# Designing a nanobody against Dictyostelium discoideum DDB_G0274223

The target is the glutathione S-transferase domain-containing protein DDB_G0274223 from Dictyostelium discoideum.

Target sequence: MIEINNKVDYIFYTNNTPNTYKIKLILLELEKKHSITFESRYINITKKENYSDEFVKINPNKKVPAIVDQTGEKPFVVFESVSILIYLAQKYNTFLPDFKTNPHENSDVITWAVWQAANLGPAFGQYFHFSYFSPTVQEYSLHRFNNEAQRVLRLLDDRLSVSQYIGGNEFSIADIASAGWLLYLNFAPIYKATKERFPHIFKWLDLINQRDAVKEINQSISEGFKTFNPSALRALFTDDPELINAKAPIGIENVVLKYD

Starting nanobody, numbered sequentially along the chain: QVQLVESGGGLVQAGGSLRLSCAASESISSFYTMGWFRQAPGPEREFVATIYVKSGSAYYRNSVKGRFTISRDNAKNTVYLQMNNMKPEDTAVYYCAARRRPTAKDPIVIIYWGQGTQVTVSS

Every structure and effect described here comes from computational prediction, not from measurement.

## Trial 1: Y32P

In the starting design, Y32 of the binder's CDR1 hydrogen-bonds to target D9 and rests against target T71. With proline in its place, the modelled interaction gets much weaker.

The model cannot place this variant on the target with confidence. Proline has no polar side chain to offer either partner, and its ring restricts the backbone, so it may also distort CDR1. The starting design is kept.

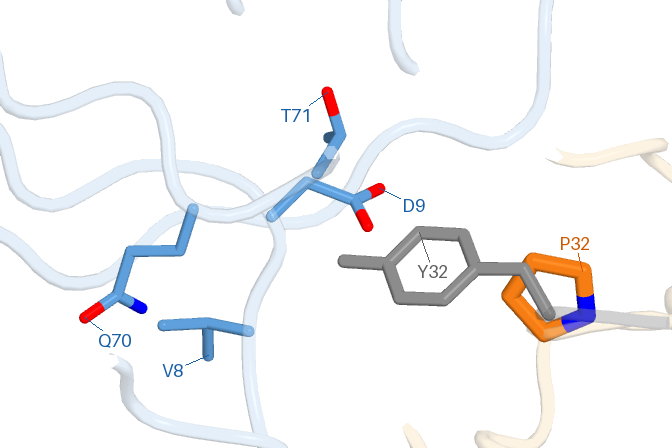
Y32P near target V8, D9, Q70 and T71, with the old side chain in gray, the new one in orange and target residues in blue. Dashes in these pictures mark polar contacts in a single prediction; the text follows the consensus of the predictions, so the two can differ.

## Trial 2: S57G

Binder S57, in CDR2, lies against target K7. Replacing it with glycine leaves predicted binding about the same.

G57 has no consistent contact with the target, which suggests that the serine's touch on K7 contributes little. The change is not carried forward.

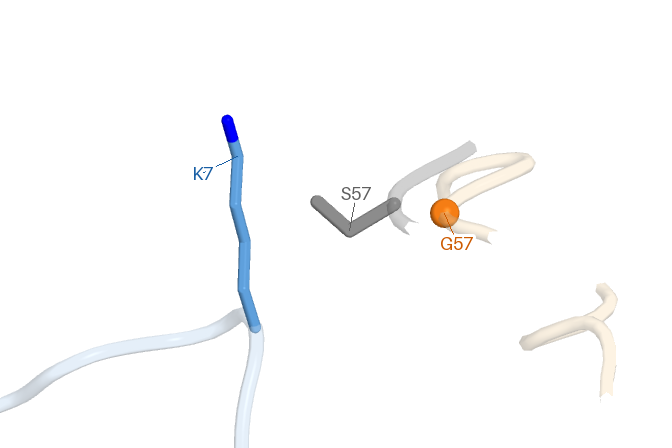
S57G beside target K7.

## Trial 3: R101K

R101 in the binder's CDR3 hydrogen-bonds to the backbone of target loop residues T71 and G72. The lysine variant is expected to be a weaker binder.

No reliable bound arrangement emerges. Lysine preserves the positive charge, so charge alone appears insufficient. Arginine's flat guanidinium group can donate hydrogen bonds to neighbouring carbonyls at once, a geometry that lysine's shorter chain and compact amine probably cannot match. R101 stays.

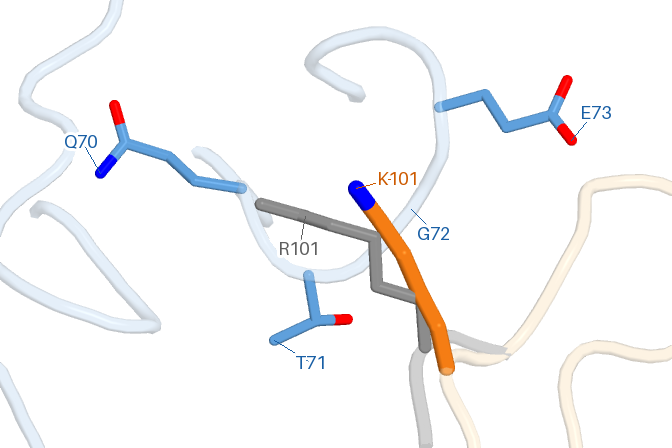
R101K with target Q70, T71, G72 and E73.

## Trial 4: V109L

Binder V109, also in CDR3, forms a backbone-to-backbone hydrogen bond with target K91 and sits against the helical residues K91 and Y92. Leucine here is predicted to weaken binding.

The variant's position on the target is uncertain. Both side chains are hydrophobic, but leucine is longer and branches farther from the backbone. Compact valine may be what lets the two main chains approach closely, and it remains in the design.

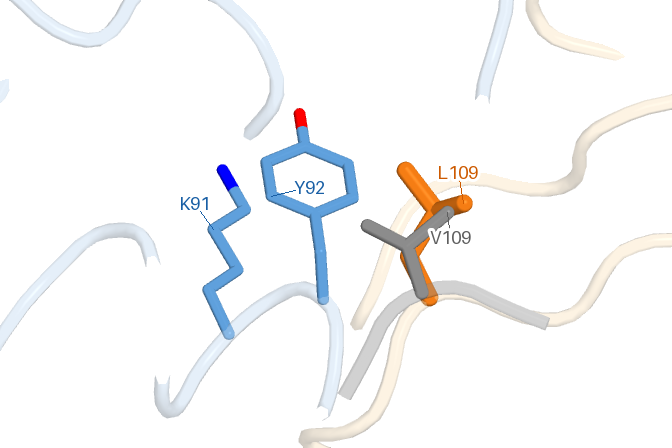
V109L next to target K91 and Y92, with the variant laid onto the earlier design's pose.

## Trial 5: Y52W/I111N

Y52 in the binder's CDR2 lies along target K7, V8 and D9, and hydrogen-bonds to T37 and to D9, including its backbone. Binder I111, in CDR3, leans on target H34. With both replaced, the nanobody is far less likely to bind, by the model.

There is no dependable complex to inspect. Tryptophan adds bulk and removes the tyrosine hydroxyl, while asparagine offers H34 less nonpolar surface. Either could be responsible, and neither is kept.

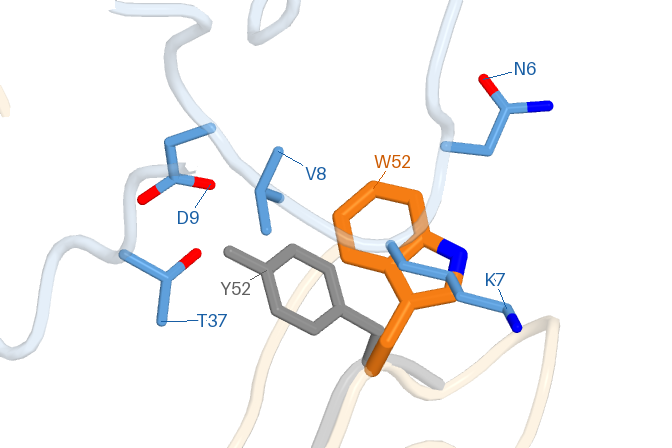
Y52W among target N6, K7, V8, D9 and T37, with the variant laid onto the earlier design's pose.

## Trial 6: A104E

Binder A104 sits in CDR3 and has no persistent contact with the target. When it becomes glutamate, the modelled interaction gets stronger.

E104 makes no lasting contact either, so the contacts do not explain the gain. An effect on the loop's shape or overall charge is possible. The A104E variant becomes the best design so far.

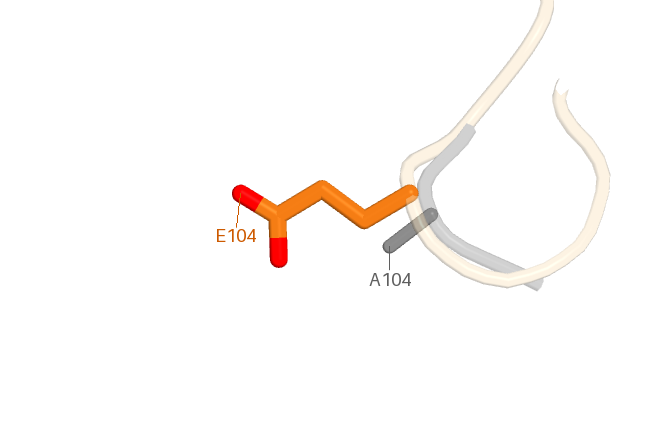
A104E, with no target residue close enough to be drawn.

## Trial 7: Y32H

Binder Y32 still hydrogen-bonds to target D9 and touches T71. Histidine at this position is predicted to weaken binding greatly.

The model finds no convincing placement for the variant. An aromatic ring that can form hydrogen bonds is apparently not enough, perhaps because histidine holds its polar atoms at the wrong distance or angle for this site. The best design so far is unchanged.

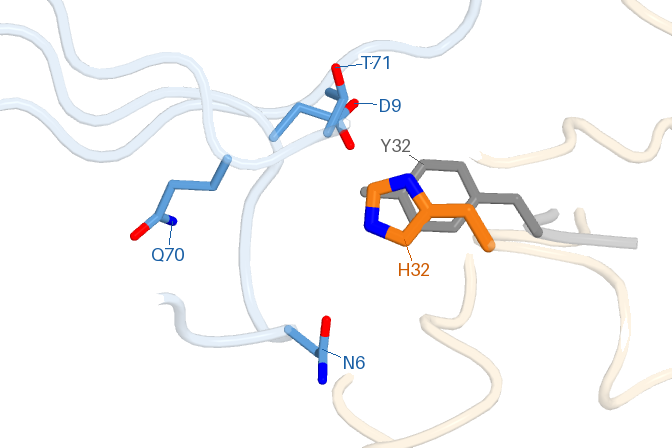
Y32H near target N6, D9, Q70 and T71.

## Trial 8: Y32Q/Y59F

In the best design so far, binder Y32 contacts target D9 and T71, while Y59 in CDR2 rests on target V8 and T37. The double variant is expected to be a stronger binder.

Q32 gives up the bond to D9 and hydrogen-bonds to the backbone of T71. F59 keeps the contacts with V8 and T37, and binder R101 now also lies against target G72. Flexible glutamine may find a polar partner that proline and histidine cannot, while phenylalanine suits the nonpolar parts of valine and threonine. The gain cannot be assigned to either change alone, and both join A104E in the best design so far.

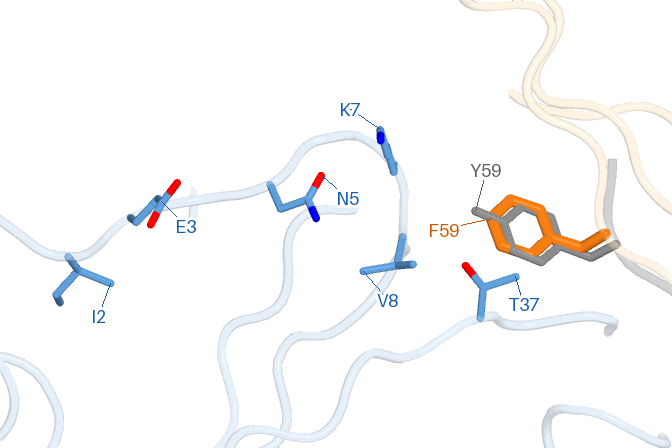
Y59F with target I2, E3, N5, K7, V8 and T37.

## Trial 9: I111E

Binder I111 makes a nonpolar contact with H34, in a target helix. With glutamate there, the nanobody is much more likely to bind, by the model.

E111 stays against H34 and adds a hydrogen bond to it, and binder R99 gains a hydrogen bond to the backbone of H34. Glutamate seems long enough to preserve the contact while presenting an acceptor to the histidine. Its negative charge may also suit a helix that carries K32 and K33. The asparagine in trial 5 is shorter and neutral, but it came with Y52W and offers no clean comparison. I111E is added to the best design so far.

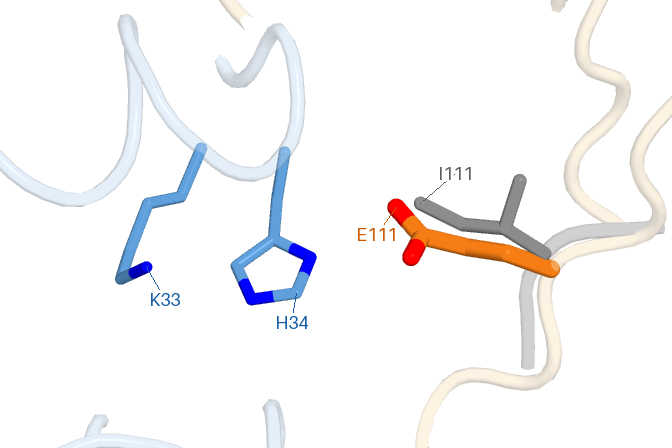
I111E beside target K33 and H34.

## Trial 10: V53L

V53 in the binder's CDR2 does not consistently touch the target. Leucine makes no appreciable difference to the modelled interaction.

L53 also stays out of contact, so its extra bulk probably has nothing on the target to engage or obstruct. Valine is retained.

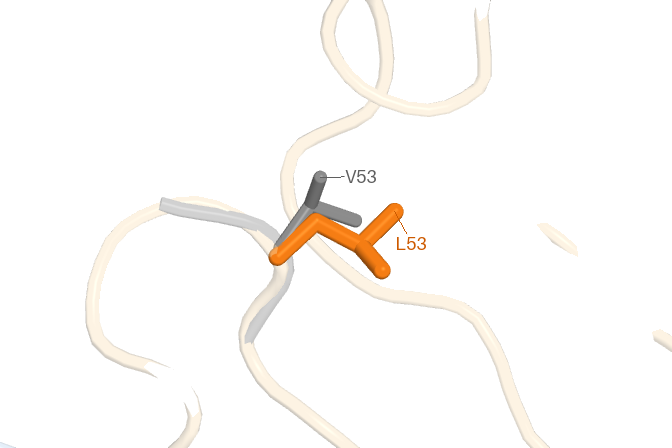
V53L, with no target residue near enough to be shown.

## Trial 11: V109P

Binder V109 continues to pair its backbone with that of target K91 and to nestle against K91 and Y92. The proline variant is expected to be a far weaker binder.

It has no trustworthy bound position. Proline lacks a backbone NH and constrains the chain, either of which could disrupt the pairing with K91. Together with V109L, this suggests that the site depends on both side-chain shape and backbone geometry. V109 stays.

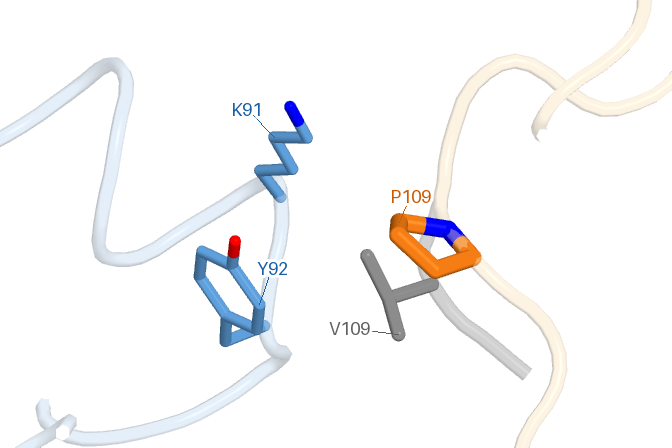
V109P by target K91 and Y92, with the variant laid onto the earlier design's pose.

## Trial 12: Y52H/R101Y

Binder Y52 now lies against target D9 and T37 and hydrogen-bonds to both. Binder R101 bonds to the backbone of target T71 and G72 and rests on G72. Changing the two together is predicted to weaken binding sharply.

The model does not settle on a complex. Histidine probably falls short of the tyrosine hydroxyl's reach, and tyrosine cannot reproduce arginine's array of donors. Their separate effects are unknown, and both are dropped.

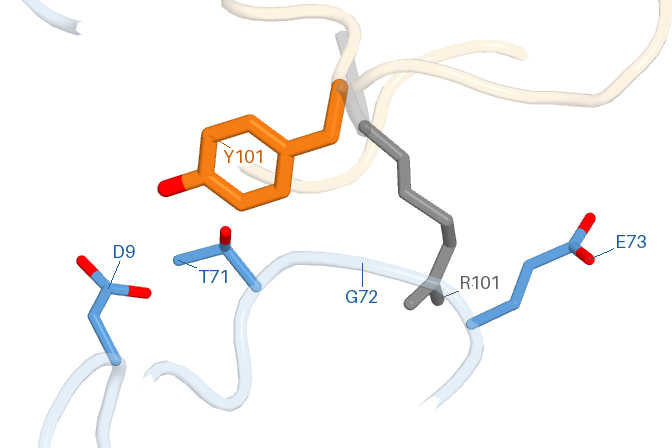
R101Y with target D9, T71, G72 and E73, with the variant laid onto the earlier design's pose.

## Trial 13: T50H/R101N

T50 in the binder's CDR2 only grazes target S35 and T37, while binder R101 holds the backbone of target T71 and G72. With this pair of changes, the modelled interaction gets much weaker.

How the variant would sit on the target is unclear. Histidine may crowd S35 and T37, and asparagine may be too short to reach the loop. The result fits a preference for arginine at 101, though only R101K tests that position alone. Neither change is kept.

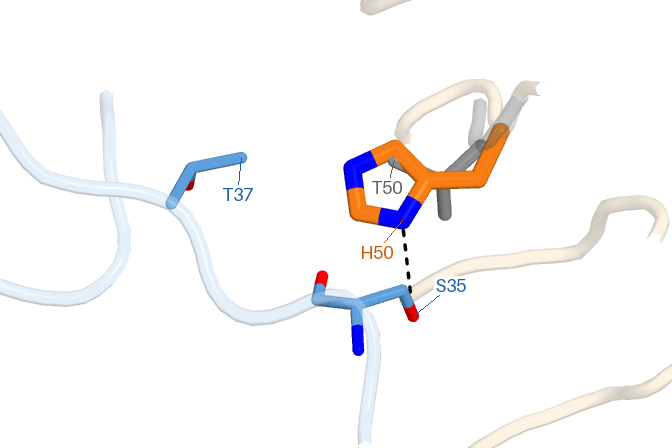
T50H near target S35 and T37.

## Trial 14: F59M/P107L

Binder F59 covers target K7, V8 and T37 in the best design so far, and P107 in CDR3 brushes target K91. After both changes, the nanobody is far less likely to bind, by the model.

M59 keeps T37 but trades K7 and V8 for target E31, and L107 remains at the fringe of K91. Binder T50 gains a hydrogen bond to target S35, while R101 loses its bond to the backbone of G72. Methionine may cover the V8 patch less well than a flat ring, or losing proline may loosen CDR3. The trial cannot separate these, and both changes are discarded.

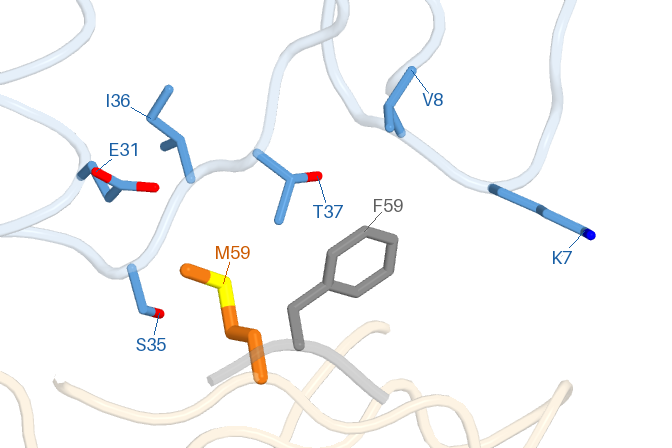
F59M among target K7, V8, E31, S35, I36 and T37.

## Final design

The best design overall comes from trial 9 and carries Y32Q/Y59F/A104E/I111E. It is expected to be a much stronger binder than the start, and its interface is modelled with confidence.

Final sequence: QVQLVESGGGLVQAGGSLRLSCAASESISSFQTMGWFRQAPGPEREFVATIYVKSGSAFYRNSVKGRFTISRDNAKNTVYLQMNNMKPEDTAVYYCAARRRPTEKDPIVIEYWGQGTQVTVSS

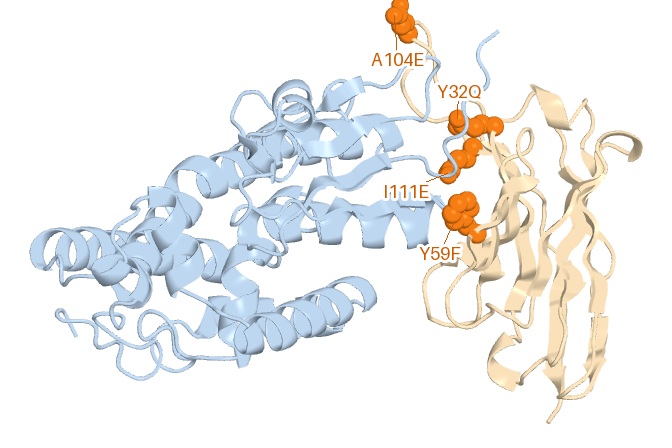
The final complex, with the target in pale blue, the binder in pale orange and side chains that differ from the start as orange spheres.

## What this target wants from a binder

Around the target's E31–S35 stretch, the predictions favor acidic side chains alongside aromatic ones. Binder E111, the clearest single gain, hydrogen-bonds to H34. In the framework, E44 forms a salt bridge with K33, E46 touches K32, and F37 and F47 lie along the helix, with F47 bonding backbone to backbone with K32. These framework positions are untested, as is binder R99, which forms a salt bridge with target D9 and bonds to the H34 backbone.

The target's T71–G72 loop offers backbone hydrogen bonds, for which the model favors arginine at binder position 101 and accepts glutamine at 32, tested only with Y59F. Target K91 and Y92 suit a compact valine at 109, and binder P102 touches both T71 and K91. Near target K7–D9 and T37, the favored design has a hydrogen-bonding tyrosine at 52 and phenylalanine at 59. Glutamate at 104 is favored for reasons the contacts do not reveal, while the changes tried at 53 and 57 matter little.

The predictions argue against proline or histidine at 32, leucine or proline at 109, and even lysine at 101. Replacements of Y52, along with T50H, F59M and P107L, fare poorly too, although each is seen only in combination with another change.